Q: The target is the BTB domain of human Calicin: SFVLQNLNRQRKRKEYWDMALSVDNHVFFAHRNVLAAVSPLVRSLISSNDMKTADELFITIDTSYLSPVTVDQLLDYFYSGKVVISEQNVEELLRGAQYFNTPRLRVHCNDFL

The starting antibody Fv, numbered sequentially along each chain, is: VH: QVQLQESGPGLVKPSETLSLTCTVSGFTPIYVFDHWVRQAPGKGLEWLGVIRSSGGTKYNTPFTSRLTISVDTSKNQFSLKLSSVTAADTAVYYCARSDQLGKIHWGQGTLVTVSS VL: EIVLTQSPDFQSVTPKEKVTITCRASQSIYKLLHWYQQKPDQSPKLLIKHAKTLMSGIPSRFSGSGSGTDFTLTINSLEAEDAATYYCQQYLSKPLTFGQGTKLEIK

In silico complex, binder last:
Amino acid sequence: SFVLQNLNRQRKRKEYWDMALSVDNHVFFAHRNVLAAVSPLVRSLISSNDMKTADELFITIDTSYLSPVTVDQLLDYFYSGKVVISEQNVEELLRGAQYFNTPRLRVHCNDFL
Amino acid sequence: QVQLQESGPGLVKPSETLSLTCTVSGFTPIYVFDHWVRQAPGKGLEWLGVIRSSGGTKYNTPFTSRLTISVDTSKNQFSLKLSSVTAADTAVYYCARSDQLGKIHWGQGTLVTVSS
Amino acid sequence: EIVLTQSPDFQSVTPKEKVTITCRASQSIYKLLHWYQQKPDQSPKLLIKHAKTLMSGIPSRFSGSGSGTDFTLTINSLEAEDAATYYCQQYLSKPLTFGQGTKLEIK
Repeated sequence: SFVLQNLNRQRKRKEYWDMALSVDNHVFFAHRNVLAAVSPLVRSLISSNDMKTADELFITIDTSYLSPVTVDQLLDYFYSGKVVISEQNVEELLRGAQYFNTPRLRVHCNDFL
Repeated sequence: QVQLQESGPGLVKPSETLSLTCTVSGFTPIYVFDHWVRQAPGKGLEWLGVIRSSGGTKYNTPFTSRLTISVDTSKNQFSLKLSSVTAADTAVYYCARSDQLGKIHWGQGTLVTVSS
Repeated sequence: EIVLTQSPDFQSVTPKEKVTITCRASQSIYKLLHWYQQKPDQSPKLLIKHAKTLMSGIPSRFSGSGSGTDFTLTINSLEAEDAATYYCQQYLSKPLTFGQGTKLEIK
């Protein structure tokens, strides 16, 4: 939608971010509201955080589960609802769907297979 | 609450392999990072390496040829092996477990002395 | 490798005084820095995670600040039990690294 397109533009410009995904030395800035709406994992990690803090939320991702390239693709999906699935990326996207607990992406990947 | 306990021999002869096990008890998150850290007497903390939930390892550069970290999920344990030890490897060895948010729990530490 | 440099290495302090310990990173680590307290014959105790977040059970006289490359641990009104060695540690990248430590003693 128009709102989601504008939010993804803000993400790519590193504007108004309040969380980040740390993948090796790569840091991907993002917005809690967007990621919590699409990922029960992110929602649960936010809920375990102290309600008094206004600090940014950094989540460390194990690179043996998800590569930085895959995380970048997942973020585009989380903001746009669109992802190009191919033979080259479907297994990594499935791992991402499992990692973030995003069942709609899992279904899209399974449908490709 | 997560608890970690190091175990293993406190005395190791030079040129032999130092072997320690960390036993983890209590509730833990699905995605964890299991670390070994050491501290020589009177010195600072030195990170040795990590094993991830996936089984992947990363070792600090000076130790890449001598260090092996492994996991036994059936026993909720992870282990350290450091080969070809010298007196410079005398230290208190700590295991630690961290989560995705950086929260970390430390073991109590075990002194390992390398001496004839 | 990210080098963390603490200052001072050692400080002898009178109770009730304010203590400031600094940690400088060789490159930006955002806020991915922990502060630890270590007393003799004990394991490190996490005081502050993520540069500013005070851990449960840690007295409010402890606070952390900073981002990027410059970080500060502050003890407002030092108490005798605060005599210890303090370490910063970054967790942005592997190898994980620690500062060299700051030893506080009571005068």

A: Every structure and effect on binding described here is computed, not measured in a laboratory.

Q: True or false: VH F33L with VL L32T favors binding.

A: True, as predicted, and this becomes the current lead. VH Leu33 keeps the phenylalanine's contact with target Asp62 but leaves Thr60, while VL Thr32 still meets target Phe58. The VH backbone gains hydrogen bonds to target Tyr65 and Thr60. This step alone cannot separate the two replacements.

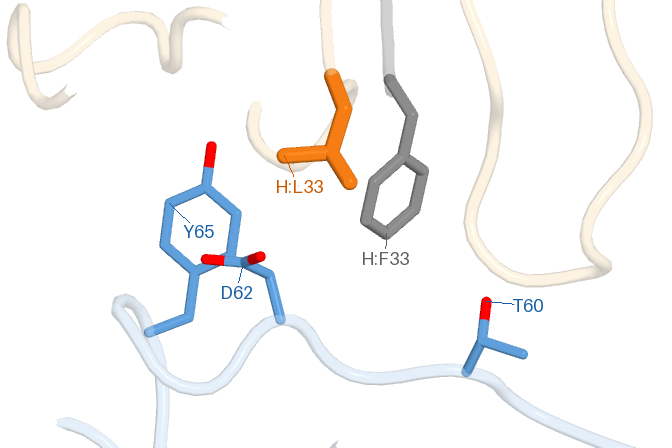
VH F33L near target Thr60, Asp62 and Tyr65, with the old side chain gray, the new orange and target residues blue. Only one of the repeated predictions is pictured each time, with dashes for its possible hydrogen bonds; the text counts only contacts that most of the models share.

Q: Can VL K94Y be regarded as beneficial?

A: No, it is predicted to be detrimental and is dropped. A salt bridge to target Asp62 becomes a neutral hydrogen bond, which may be a poor exchange in this setting.

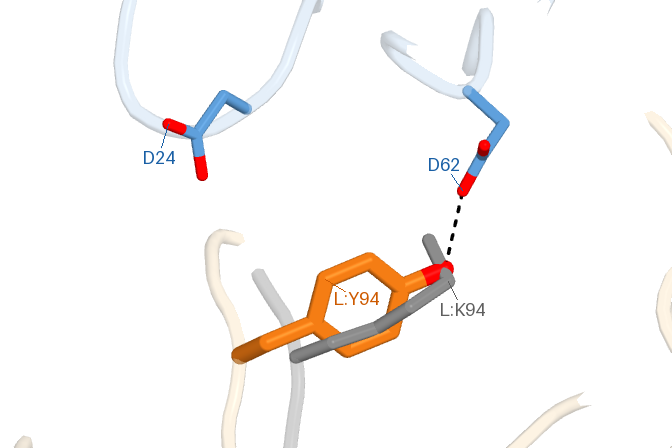
VL K94Y beside target Asp24 and Asp62.

Q: Is reverting with VH L33F bad news for binding?

A: Yes, in the model, so leucine stays. Both residues touch target Asp62, but with phenylalanine the two recently gained backbone hydrogen bonds disappear. The smaller leucine may let the loops settle better.

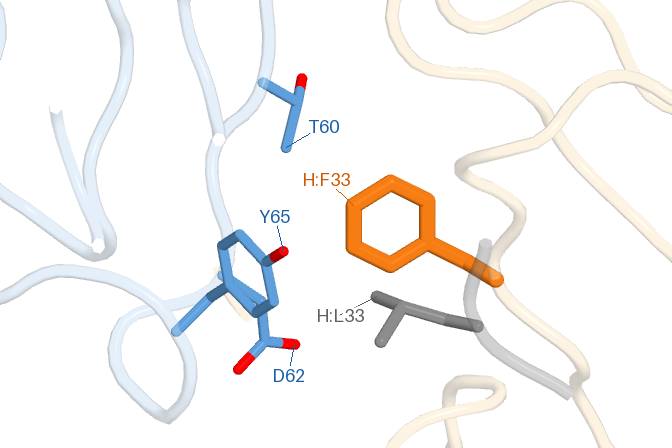
VH L33F beside target Thr60, Asp62 and Tyr65.

Q: True or false: VH Q100S with G102H favors binding.

A: False; predicted binding is far worse, and the current lead stands. VH Ser100 keeps the backbone pairing with target Thr60 but loses the hydrogen bond to target Tyr99. VH His102 presses against target Thr60 and bonds to it, where glycine only grazed it, so added contact is no guarantee of improvement.

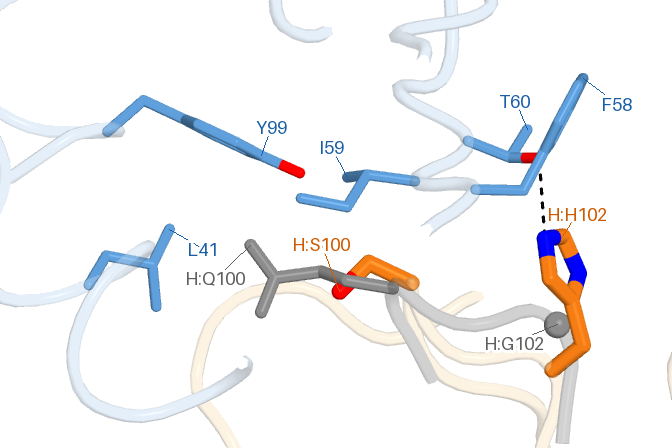
VH Q100S and G102H near target Ile59, Thr60 and Tyr99.

Q: Are VH Y31V, R52Y and K103Y with VL K49H beneficial?

A: No, the set is computed to be detrimental and is discarded. VH Val31 loses the tyrosine's packing against target Tyr65 and Tyr99, probably for lack of reach. VH Tyr52 and Tyr103 still touch target Asp62 and Asp50, respectively, but cannot form the former salt bridges. VL His49 makes no lasting contact.

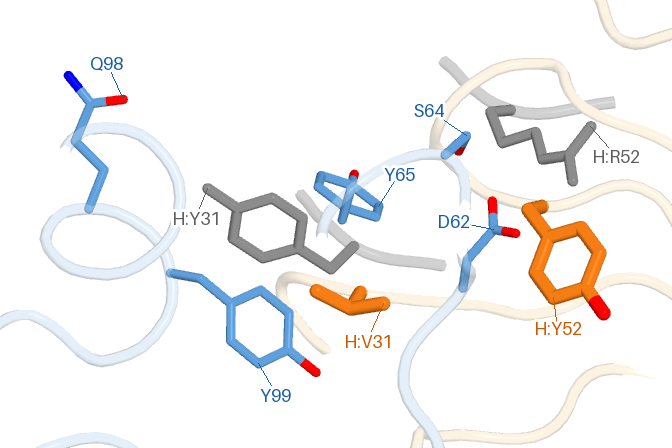
VH R52Y and Y31V near target Asp62, Tyr65 and Tyr99.

Q: Is VL Y30F with H50L bad news?

A: Neither good nor bad, by prediction, so neither is kept. VL Phe30 covers target Val27 and Phe29 as tyrosine does, suggesting the hydroxyl is dispensable. VL Leu50 gives up a hydrogen bond to target Glu56 but stays against target Phe58.

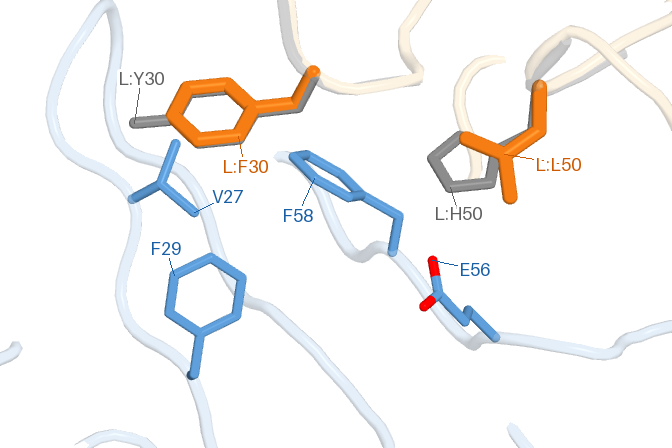
VL Y30F and H50L with target Val27, Phe29, Glu56 and Phe58.

Q: True or false: combining VH Y31M, R52L, Q100N and L101Y favors binding.

A: False; modelled binding falls sharply, and the set is dropped. VH Met31 and Tyr101 keep their predecessors' partners. However, VH Leu52 loses the salt bridge to target Asp62, and VH Asn100 loses the backbone pairing with target Thr60. Either loss could matter, but neither is isolated.

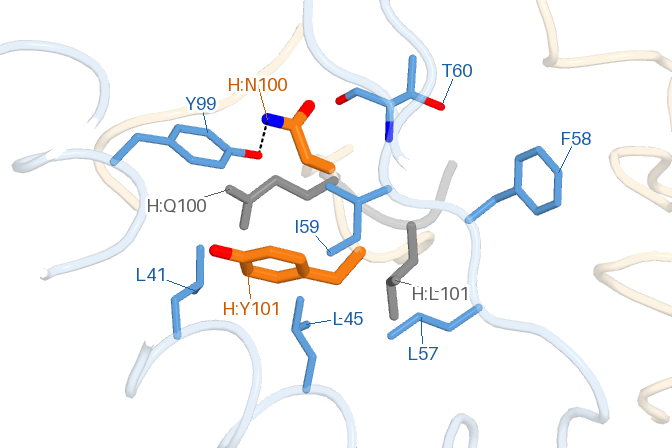
VH Q100N and L101Y near target Leu45, Thr60 and Tyr99.

Q: Can VH R52F and I104T with VL T32L and K94Y be considered beneficial?

A: Yes, predicted binding improves, and all four enter the current lead. Both salt bridges to target Asp62 go: VH Phe52 rests against that residue instead, and VL Tyr94 moves to target Asp24. VH Ser54 gains a hydrogen bond to target Asp62, perhaps compensating. VL Leu32 still meets target Phe58, and VH position 104 remains without steady contact. Since VL K94Y is unfavorable alone, its effect may depend on its neighbors.

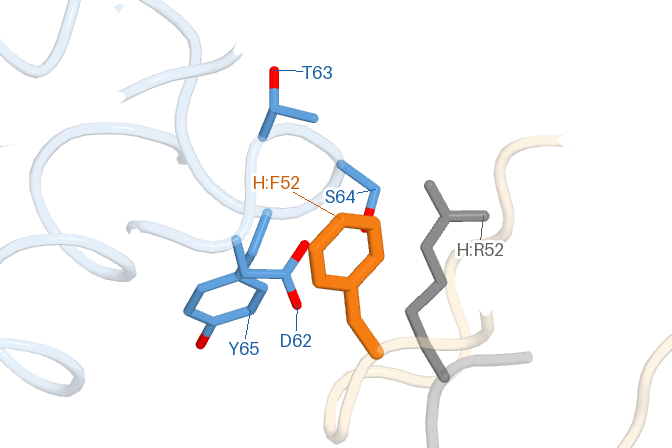
VH R52F beside target Asp62, Thr63, Ser64 and Tyr65.

Q: Is VH Y31W with VL L92N, S93T and Y94E bad news?

A: Yes, very bad in the prediction, so none is retained. VL Glu94 puts a negative charge near target Asp24, where repulsion is likely, and VL Asn92 loses the backbone pairing with target Asn25. VH Trp31 adds contact with target Tyr65 and VL Thr93 bonds to target Asn25, apparently without making up the difference.

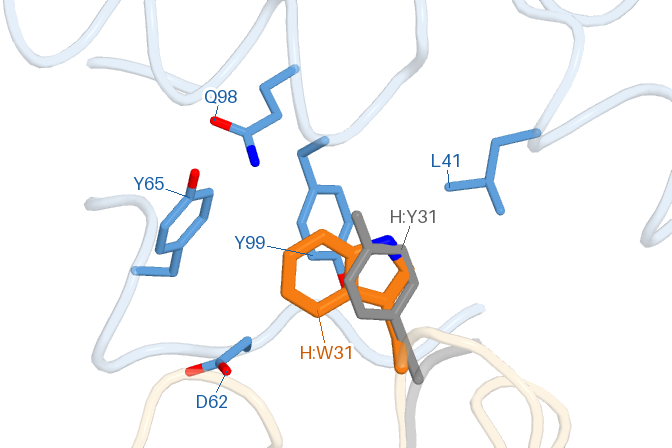
VH Y31W among target Leu41, Tyr65 and Tyr99.

Q: True or false: VL Y91T favors binding.

A: True, according to the model, and it joins the current lead. Tyrosine only brushes target Ser22 and Thr60, and threonine only the former, so the contacts do not explain the gain.

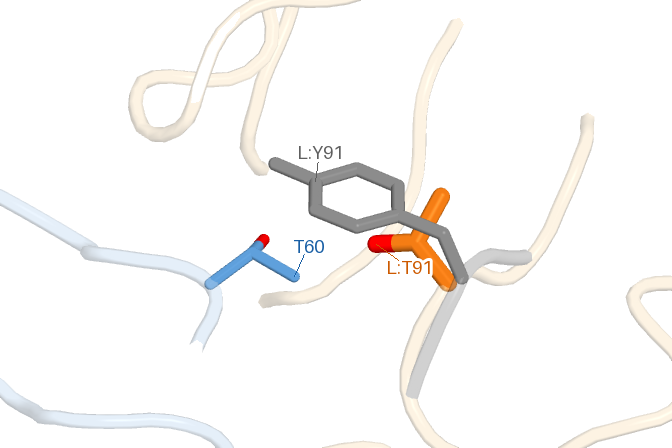
VL Y91T near target Thr60.

Q: Are VH F52Y and G56Y with VL T53E and Y94H beneficial?

A: No, they are expected to weaken binding and are left out. VL His94 loses the tyrosine's hold on target Asp24 and Thr63, and VH Tyr52 also leaves target Thr63. These losses may outweigh new packing by VH Tyr56 on target Ser64 and by VL Glu53 on target Met51 and Ala54.

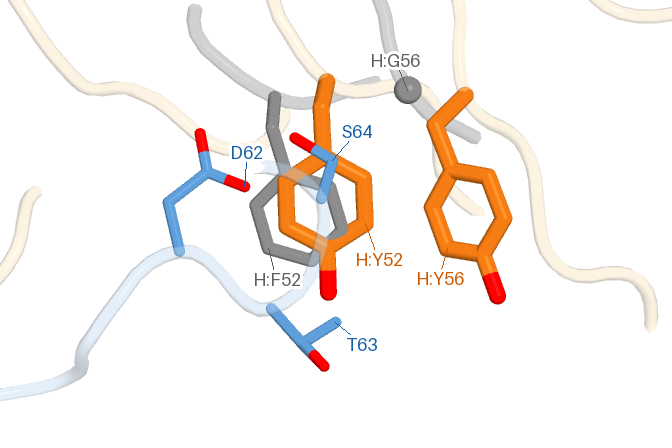
VH F52Y and G56Y beside target Asp62, Thr63 and Ser64.

Q: Is VH S54H bad news?

A: No, predicted binding is about level, and serine stays. Hydrogen bonds to target Asp62 and Ser64 are lost, while the ring keeps contact with target Tyr65 and reaches Tyr99, seemingly an even trade.

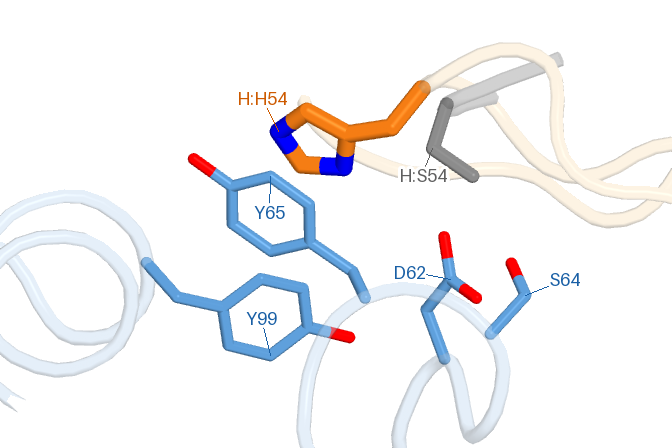
VH S54H with target Asp62, Ser64, Tyr65 and Tyr99.

Q: True or false: VH Q100I favors binding.

A: False; computed binding is essentially unaffected, so glutamine remains. Isoleucine preserves the packing against target Leu45 and Ile59 and the backbone pairing with target Thr60. The glutamine's side-chain hydrogen bonds vanish, so they appear to be optional.

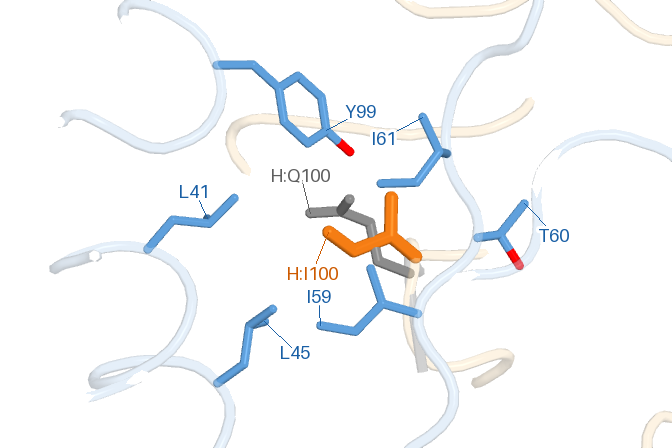
VH Q100I among target Leu45, Ile59, Thr60 and Tyr99.

Q: Can VH L101I be regarded as beneficial?

A: No, it is inconsequential in the model and is not adopted. Both isomers lie against target Leu45 and Leu57, with isoleucine exchanging target Met51 for Asn49. This hydrophobic patch seems to accept either shape.

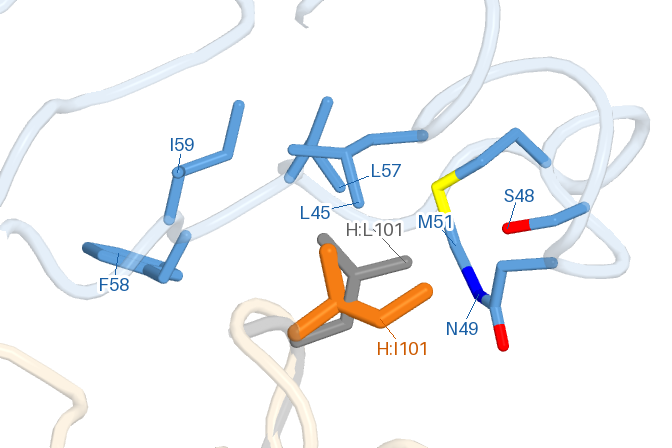
VH L101I near target Leu45, Asn49, Met51 and Leu57.

Q: Is VL Y30W bad news?

A: Neither good nor bad for predicted binding, so tyrosine stays. The larger ring covers the same target Val27 and Phe29, suggesting that one aromatic serves about as well as another.

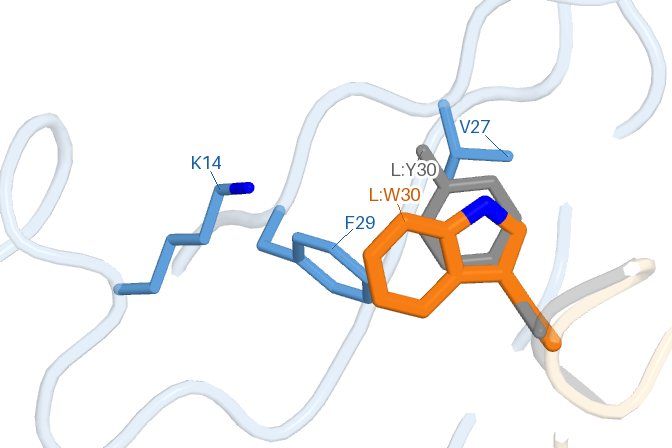
VL Y30W beside target Val27 and Phe29.

Q: True or false: VH Q100S alone favors binding.

A: False; predicted binding hardly moves, and the current lead is unchanged. Serine sheds the glutamine's packing and side-chain bonds but keeps the backbone pairing with target Thr60. This points to VH G102H as the likelier problem in the earlier pair, although the surrounding sequence has since changed.

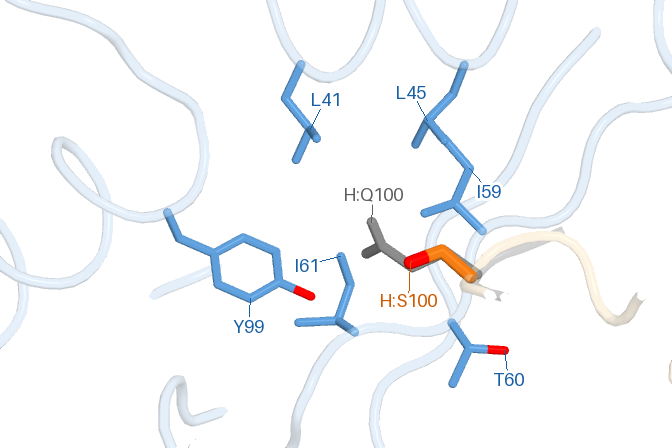
VH Q100S among target Leu45, Ile59, Thr60 and Tyr99.

Q: Which design ranks best overall?

A: The one carrying VH F33L, R52F and I104T with VL Y91T and K94Y. It is predicted to bind far better than the start, with a confidently modelled interface: VH: QVQLQESGPGLVKPSETLSLTCTVSGFTPIYVLDHWVRQAPGKGLEWLGVIFSSGGTKYNTPFTSRLTISVDTSKNQFSLKLSSVTAADTAVYYCARSDQLGKTHWGQGTLVTVSS VL: EIVLTQSPDFQSVTPKEKVTITCRASQSIYKLLHWYQQKPDQSPKLLIKHAKTLMSGIPSRFSGSGSGTDFTLTINSLEAEDAATYYCQQTLSYPLTFGQGTKLEIK

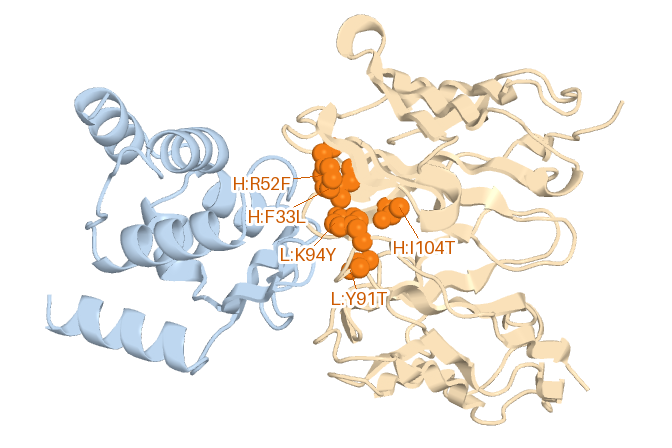
The final complex, with the target pale blue, the binder pale orange and side chains that differ from the start as orange spheres.

Q: What does this target want from a binder?

A: The predictions favor two backbone pairings, VH position 100 with target Thr60 and VL Leu92 with target Asn25. Glutamine, isoleucine and serine all support the first.

Around these, they favor hydrophobic cover: an aromatic at VL position 30 over target Val27 and Phe29, VL Leu32 and His50 against target Phe58, leucine or isoleucine at VH position 101 by target Leu45 and Leu57, and VH Tyr31 against target Leu41 and Tyr99. Near target Asp62, the best design combines VH Leu33, Phe52 and Ser54, while VL Tyr94 meets target Asp24. Threonine is preferred to tyrosine at VL position 91.

The predictions discourage phenylalanine at VH position 33. Less certainly, because these replacements come in groups, they also argue against bulk at VH Gly102, a short side chain at VH position 31 and a negative charge facing target Asp24.